The target was the flagellar secretion chaperone FliS from Spirochaetota: MEGYQSYKEVDIETASGLKLVVMLYQGAIRFLGMAKEAIRDKKLDLAHNNLLKAQDIVLELISSLNFEAGEIAQNLYSLYMYMNRRLIEANVAKDTTIIDEVTKLLNTLKEAWETLLAQQRGDVRDEQKNLNLLG

The starting design was a minibinder of 92 residues: NKRMKEVAKKYSKKLIKAHKKYKKTLPEKDRLIFIVYISLAKLGRVIKDAELIISQLEKMIRNIKKMPDSEEKKEALKVLKEYKKEMEKVAQ

Folding the sequences together gives this model.
Amino acid sequence: MEGYQSYKEVDIETASGLKLVVMLYQGAIRFLGMAKEAIRDKKLDLAHNNLLKAQDIVLELISSLNFEAGEIAQNLYSLYMYMNRRLIEANVAKDTTIIDEVTKLLNTLKEAWETLLAQQRGDVRDEQKNLNLLG
Amino acid sequence: NKRMKEVAKKYSKKLIKAHKKYKKTLPEKDRLIFIVYISLAKLGRVIKDAELIISQLEKMIRNIKKMPDSEEKKEALKVLKEYKKEMEKVAQ
Repeated sequence: MEGYQSYKEVDIETASGLKLVVMLYQGAIRFLGMAKEAIRDKKLDLAHNNLLKAQDIVLELISSLNFEAGEIAQNLYSLYMYMNRRLIEANVAKDTTIIDEVTKLLNTLKEAWETLLAQQRGDVRDEQKNLNLLG
Repeated sequence: NKRMKEVAKKYSKKLIKAHKKYKKTLPEKDRLIFIVYISLAKLGRVIKDAELIISQLEKMIRNIKKMPDSEEKKEALKVLKEYKKEMEKVAQ
């Protein structure tokens, strides 16, 4: 499956490899949520640190891309670079709407990986839920 | 930009419709690839940079052309080329 073989150090053809990718996305989303809360509470040093932690995960995703696996890696690279830029801007402005934008991008991509993960585990409990990514 | 979001919504919905219509005739590998590309196409509803969306569509078209022939491939290429053209008009 060429789409999720884009990562150098993870065997995405196994459920454990794809699960690691999903967990990285979940971690980044959690740090972004904590940064939003910190901004709302006017704890700007805490917001700064949580945004940096989210950026570290995005940079790890970038550094782990396997460009030899196919052109989906180029799509992901461009999106991750965009997210990194937007997170820098969010941190400078303490702008939660930019945090929300990046969170939505991460969730949309995570849902694609979760669909692939569910297919590998043979999970057919709810085809309608698996089709949420389709609209 | 509201026009960008509307273009992205229109054309990602067309990709979803094509997938629902043709997915049963595809090997599992190709079905999963189209699920990923539908998700990438939907990101145009959130991304505020038209040039990034256009670049993403170009990469998707290029990769889909390399896939084995299928009815979904043919329809997806048609939809994505129209999506790109409409997004280019918005970016002017």

The site on FliS was mostly helical. It comprised a stretch from G70 to R86, another from E101 to Q119, and residues near the end of the chain, from E127 to G135. All structures and effects on binding described here came from computation, not experiment.

Each variant was made from the best design at that point, called the parent, and compared with it. Edits always refer to the binder. The starting design could not be placed reliably on the target, so its contacts were unknown.

## Variant 1: K42N

K42N replaced a lysine in binder helix 2 with a shorter, neutral asparagine. For this variant, predicted binding deteriorated. Neither design had a dependable pose, so no contact could explain the loss, and the edit was dropped.

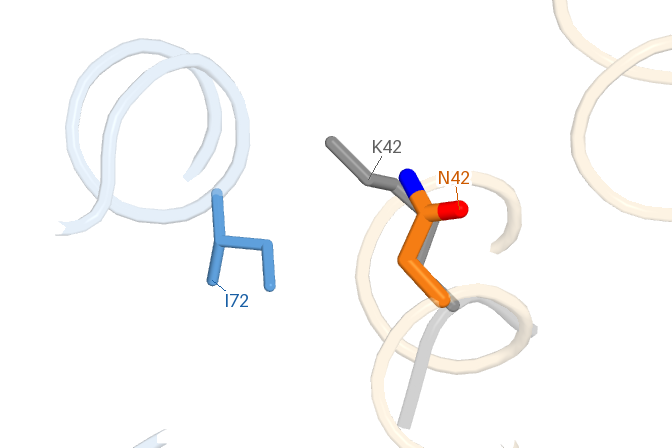
K42N near target I72, with the old binder laid onto the new pose; the old side chain is gray, the new one orange and the target's residues blue. Here and below, any dashes link polar atoms that lie close in one sampled model; a bond that most other predictions lack is treated as absent in the text.

## Variant 2: K42E

The binder was altered by K42E, which reversed the charge of the same lysine. Its modelled grip loosened. The pose remained uncertain, but the two results together suggested that a positive charge was useful here.

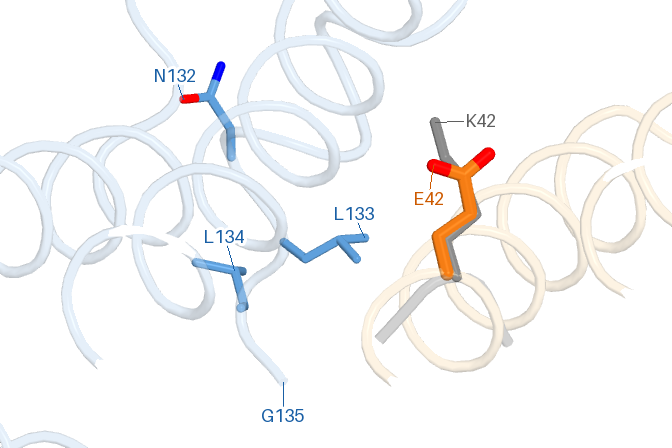
K42E with target N132, L133, L134 and G135.

## Variant 3: L40N

L40N put a polar amide in place of a helix 2 leucine whose partners were unknown. The variant lost predicted affinity. It too lacked a reliable pose, although asparagine's lower hydrophobicity and poor fit to helices were plausible causes. The starting design remained the parent.

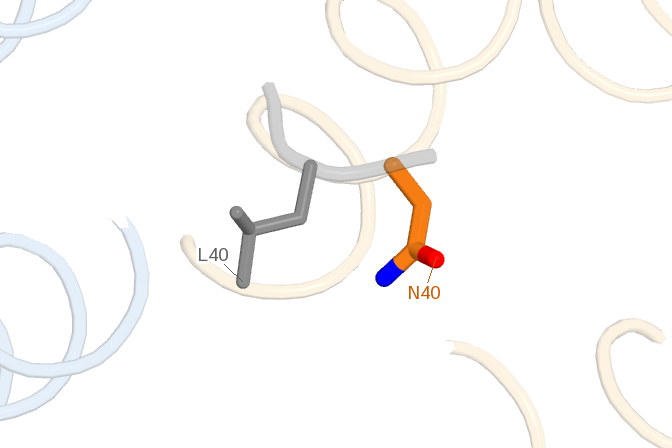
L40N, with the old binder laid onto the new pose and no target residue near enough to draw.

## Variant 4: K20M/S39A/N63E

K20M/S39A/N63E changed one residue in each binder helix, none with known contacts. Following these edits, the target was expected to be bound far better than by the parent.

The complex now had a well-defined pose. Binder M20 lay against target Q128, and A39 grazed target T108, L109 and A112. Binder E63 rested on target E71 despite their like charges. Alanine may have suited its close, largely nonpolar surroundings better than serine, but no edit could be credited alone. All three were carried forward.

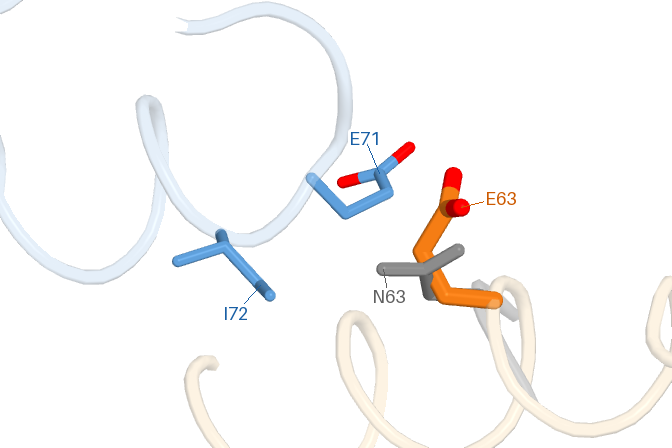
N63E with target E71 and I72.

## Variant 5: I47R

I47R placed arginine in the loop between binder helices 2 and 3, where isoleucine had leaned on target Y82. Against the new parent, computed binding was far worse. The variant could no longer be positioned with confidence, perhaps because a long, charged side chain was unsuited to a hydrophobic contact.

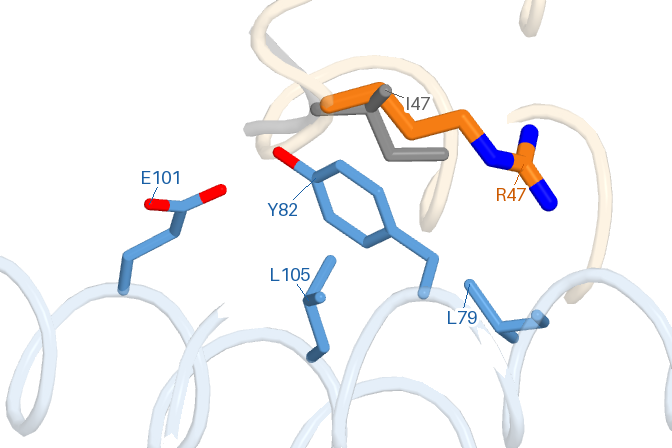
I47R laid onto the parent's pose, with target L79, Y82, E101 and L105.

## Variant 6: L52W

L52W enlarged a helix 3 residue that also touched target Y82. For this variant, predicted binding deteriorated sharply.

The tryptophan reached target L79 as well as Y82, and binder I47 gained contact with target L105. However, binder Q56 lost its backbone-mediated hydrogen bonds with target N75 while gaining one to S78, and binder R31 lost its bond to target Q119. The bulky ring probably shifted the surrounding interface.

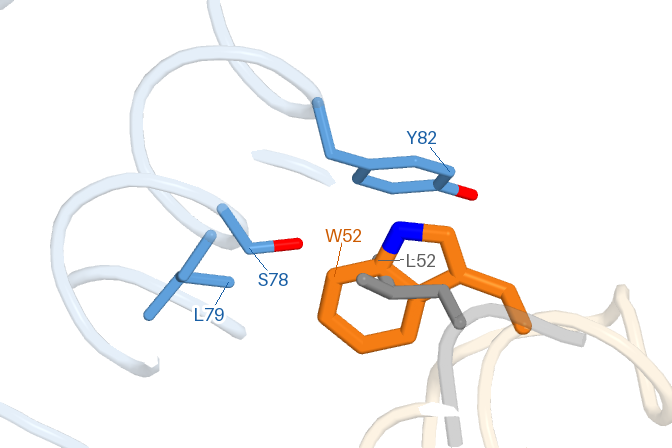
L52W with target S78, L79 and Y82.

## Variant 7: I35H/A39S/K59M

The binder was altered by I35H/A39S/K59M. I35 had packed against target A112, T115 and L116, A39 had grazed target T108, L109 and A112, and K59 had lain along target E71, Q74 and N75. The modelled grip loosened greatly.

H35 touched target T115 and L131, S39 no longer reached L109, and M59 lost Q74. Binder V36 also came away from target I72 and W113, and R31 lost its bond to target Q119. Added polarity may have unseated the hydrophobic face of helix 2, although the edits' effects could not be separated.

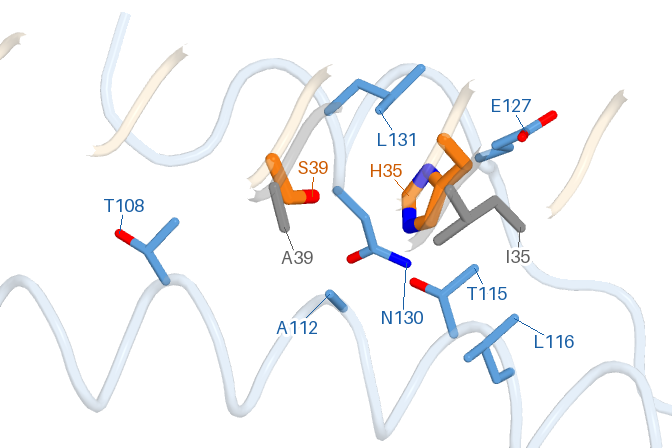
I35H and A39S with target T108, A112, T115, L116 and L131.

## Variant 8: Q56N

Q56N shortened a helix 3 glutamine that had packed against target N75 and hydrogen-bonded with it through both side chain and backbone. The variant lost much of its predicted affinity, and no trustworthy pose remained. Since asparagine carries the same amide on a stem one carbon shorter, reach was probably what mattered.

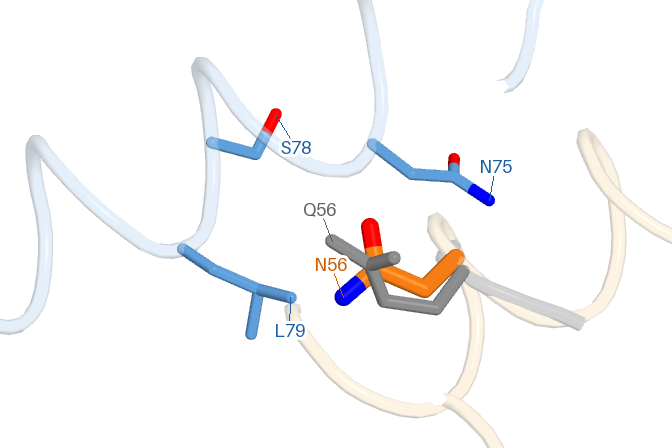
Q56N with target N75, S78 and L79.

## Variant 9: L32K

L32K introduced a charge into helix 2, where leucine had touched target L116 and Q119. Following this edit, the target was expected to be bound far better than by the parent.

The lysine still lay against L116, and binder A39 settled more closely onto target L109. Binder E63 was no longer close to the like charge of target E71, while R31 lost its bond to target Q119 and K42 its packing on target L134. Lysine formed no salt bridge with the target, so the gain may have come from a better seating of the helices. L32K was carried forward.

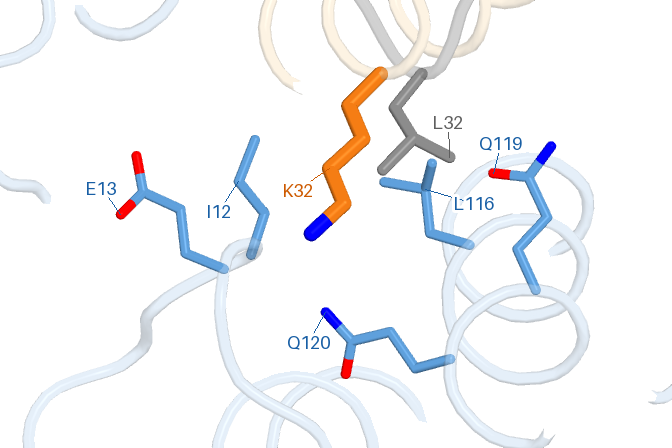
L32K with target I12, E13, L116, Q119 and Q120.

## Variant 10: M20K/K42H/L52Y

M20K/K42H/L52Y touched all three binder helices. M20 had rested on target E127 and Q128, and L52 on target S78 and Y82. K42 had formed a salt bridge with target E111 and a hydrogen bond to the backbone of L131. Relative to the parent, computed binding was far worse.

The new contacts could not be assigned. Loss of charge at position 42 and extra bulk at 52 both echoed earlier single edits, but neither was isolated here.

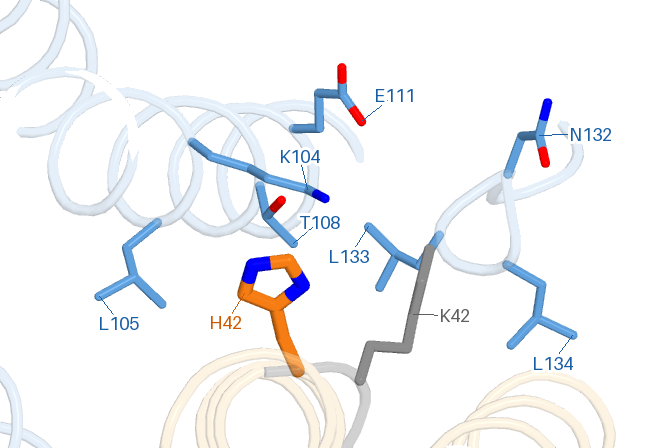
K42H with target T108, E111, N132, L133 and L134.

## Variant 11: L40H/K42L/K59N

L40H/K42L/K59N replaced a leucine touching target N75, the lysine paired with target E111, and a lysine lying along target Q74 and N75. For this variant, predicted binding deteriorated severely. No reliable pose emerged. Disturbing the packing around N75, removing the salt bridge, or both could have been responsible.

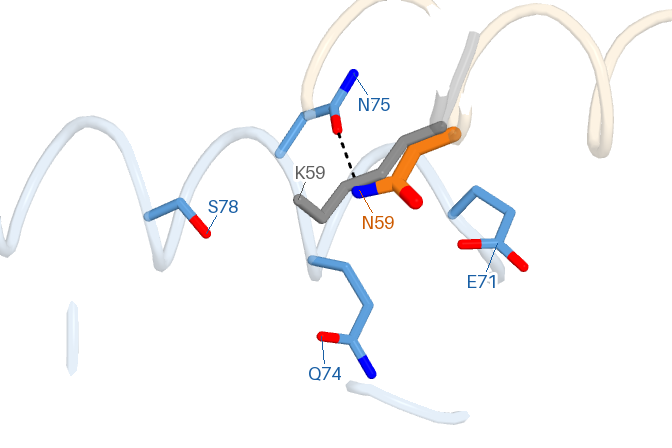
K59N with target E71, Q74, N75 and S78.

## Variant 12: Y37D

The binder was altered by Y37D, at a helix 2 tyrosine that had rested against target I72. Its modelled grip was greatly loosened, and its placement became uncertain. A short, charged aspartate was probably a poor substitute for an aromatic ring beside isoleucine.

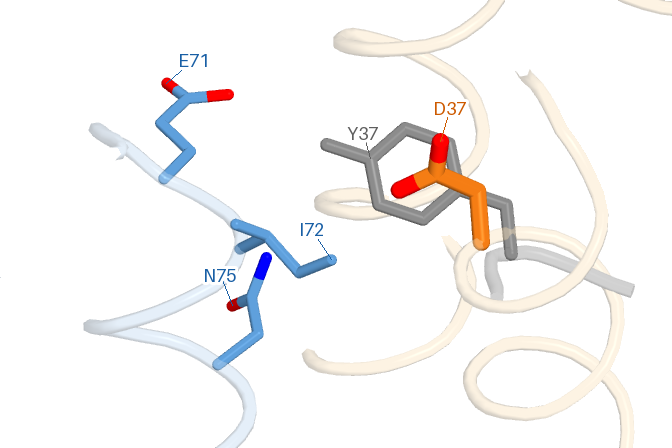
Y37D with target E71, I72 and N75.

## Variant 13: K32F/K42F/R62Y

K32F/K42F/R62Y exchanged three basic residues for aromatic ones. K32 had touched target L116, while K42 and R62 had formed salt bridges with target E111 and E71, respectively. The variant suffered a large loss of predicted affinity. It had no dependable pose, but the rings could not have preserved either salt bridge, and their bulk may have added to the cost.

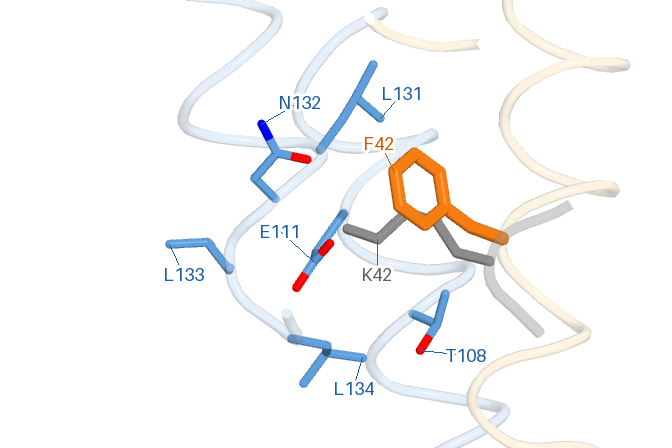
K42F laid onto the parent's pose, with target T108, E111 and L131 to L134.

## Variant 14: R62G

R62G removed the helix 3 side chain that had packed against target E71 and paired with its charge. Following this edit, the target was expected to be bound less well than by the parent.

Glycine made no lasting contact, and binder E63 lost a hydrogen bond to the backbone of E71. A new bond from binder R45 to the backbone of target L134 apparently did not compensate. The missing salt bridge was a likely cause, though glycine may also have weakened the helix.

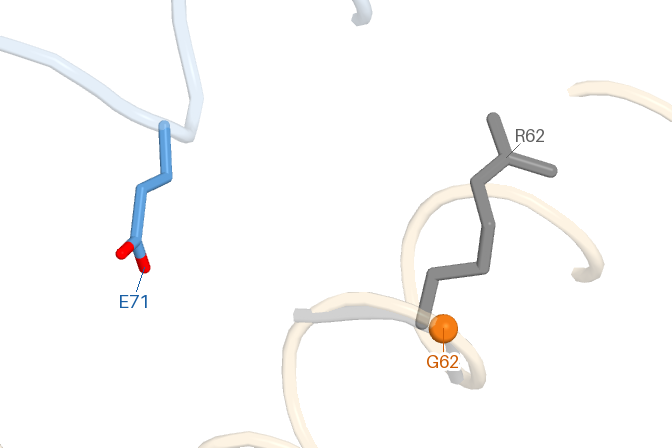
R62G with target E71.

## Variant 15: K59I

K59I put a branched hydrophobic residue where lysine had lain along target Q74 and N75. Compared with the parent, computed binding was worse.

Isoleucine kept both contacts and added target E71. Binder I33 reached target I72, and R62 bonded to target Q74. Binder E63, however, lost its hydrogen bond to the E71 backbone and came near that residue's negative charge. Repulsion, with no lysine nearby to offset it, may have outweighed the added packing.

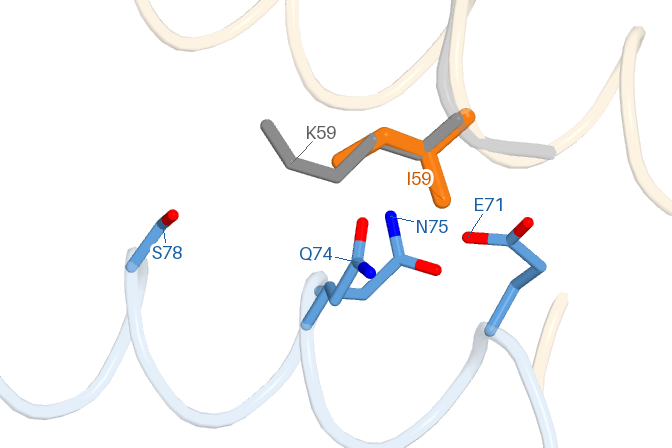
K59I with target E71, Q74, N75 and S78.

## Variant 16: L43A

L43A trimmed a helix 2 leucine that had sat among target L79, L105, T108 and L109. For this variant, predicted binding improved.

Alanine only brushed L105 and T108, but the neighbouring binder loop gained contacts. I47 reached target L79, K48 formed a salt bridge with target E101, and D49 packed against target Y82. The smaller side chain probably let the loop settle closer. L43A was carried forward.

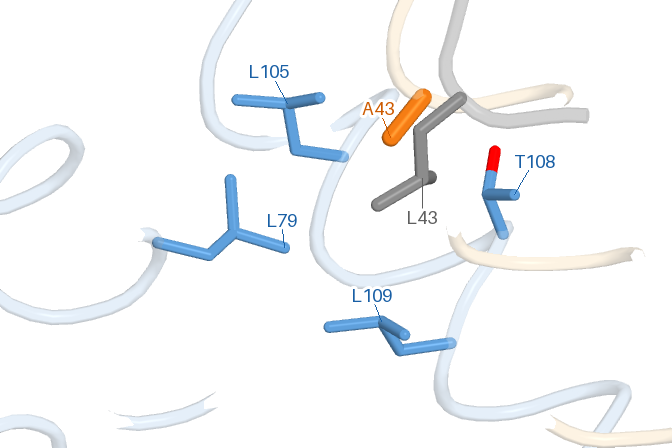
L43A with target L79, L105, T108 and L109.

## Variant 17: K42R

The binder was altered by K42R, at a lysine that in this parent hydrogen-bonded to the backbone of target L133. Its modelled grip stayed about as it was. Arginine lay against target T108 instead of making that bond. Together with K42N and K42E, this suggested that positive charge mattered more than any particular contact. The parent, with lysine, was retained.

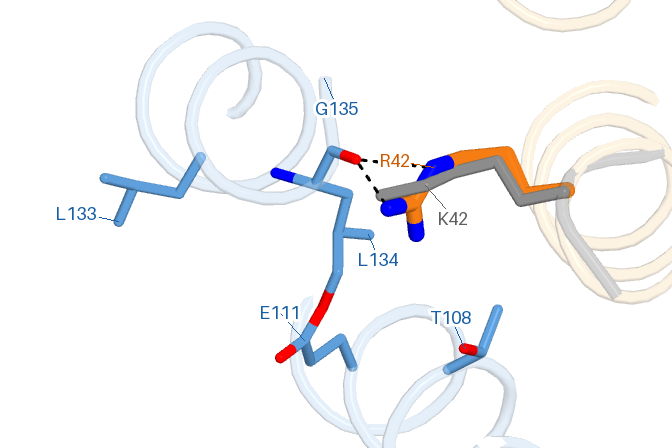
K42R with target T108, E111, L133, L134 and G135.

## Variant 18: H19R/A43L/K48Y

H19R/A43L/K48Y restored leucine where alanine had brushed target L105 and T108, and changed two polar contacts. H19 had hydrogen-bonded to target E127. K48 had paired with target E101 and bonded through its own backbone to target Y82. The variant lost a great deal of predicted affinity.

R19 only skimmed target Q119, L43 contacted target L79, L105 and T108, and Y48 found no stable partner. Binder I47, D49 and L52 lost their packing on target L79, Y82 and S78, respectively, although I47 gained target L105 and R62 packed on target E71. The loop changes fitted the idea that leucine held it away, but the lost polar contacts could have mattered as much.

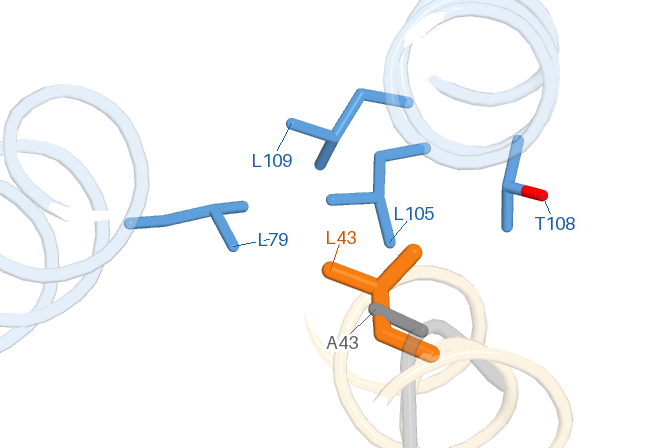
A43L with target L79, L105, T108 and L109.

## The best design and the target's preferences

The best design was variant 16, which carried K20M/L32K/S39A/L43A/N63E: NKRMKEVAKKYSKKLIKAHMKYKKTLPEKDRKIFIVYIALAKAGRVIKDAELIISQLEKMIREIKKMPDSEEKKEALKVLKEYKKEMEKVAQ

It was predicted to bind far better than the starting design, with a confidently modelled interface.

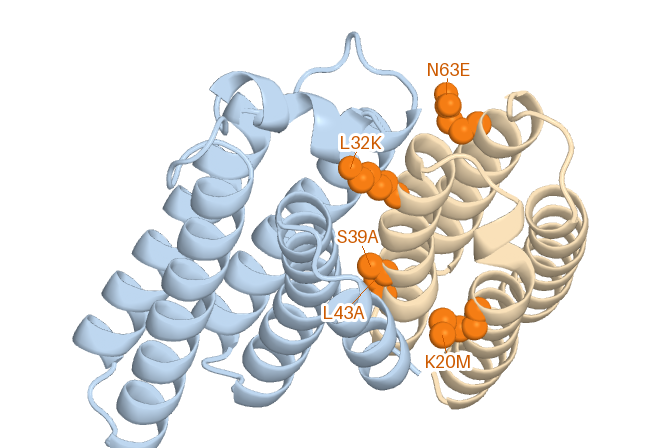
The whole final complex, with the target pale blue, the binder pale orange and side chains that differ from the start as orange spheres.

The predictions favored a largely hydrophobic face on binder helix 2. I35 met target A112, T115 and L116, V36 and Y37 met target I72, and L40 met target N75. Variants that put polar residues on this face fared worse. Small size was favored at position 43, and possibly at 39, which was never edited alone. Lysine was preferred to leucine at 32, and position 42 appeared to need a positive charge, from either lysine or arginine.

In the binder's loop and helix 3, the predictions favored medium-sized hydrophobic residues at 47 and 52 against target Y82, and the full reach of glutamine at 56 for target N75. Basic residues suited the target's glutamates, with K48 beside E101, and K59 and R62 beside E71. In helix 1, binder I16, H19 and M20 contacted the end of the target chain, though their separate contributions were untested.

The changes to avoid, on these predictions, were arginine at 47, aspartate at 37, a large ring at 52, a shorter amide at 56, and loss of positive charge at 42, 59 or 62. Extra contacts at an edited residue were no guarantee of tighter predicted binding, which seemed to depend as much on how well the neighbouring residues could still meet the target.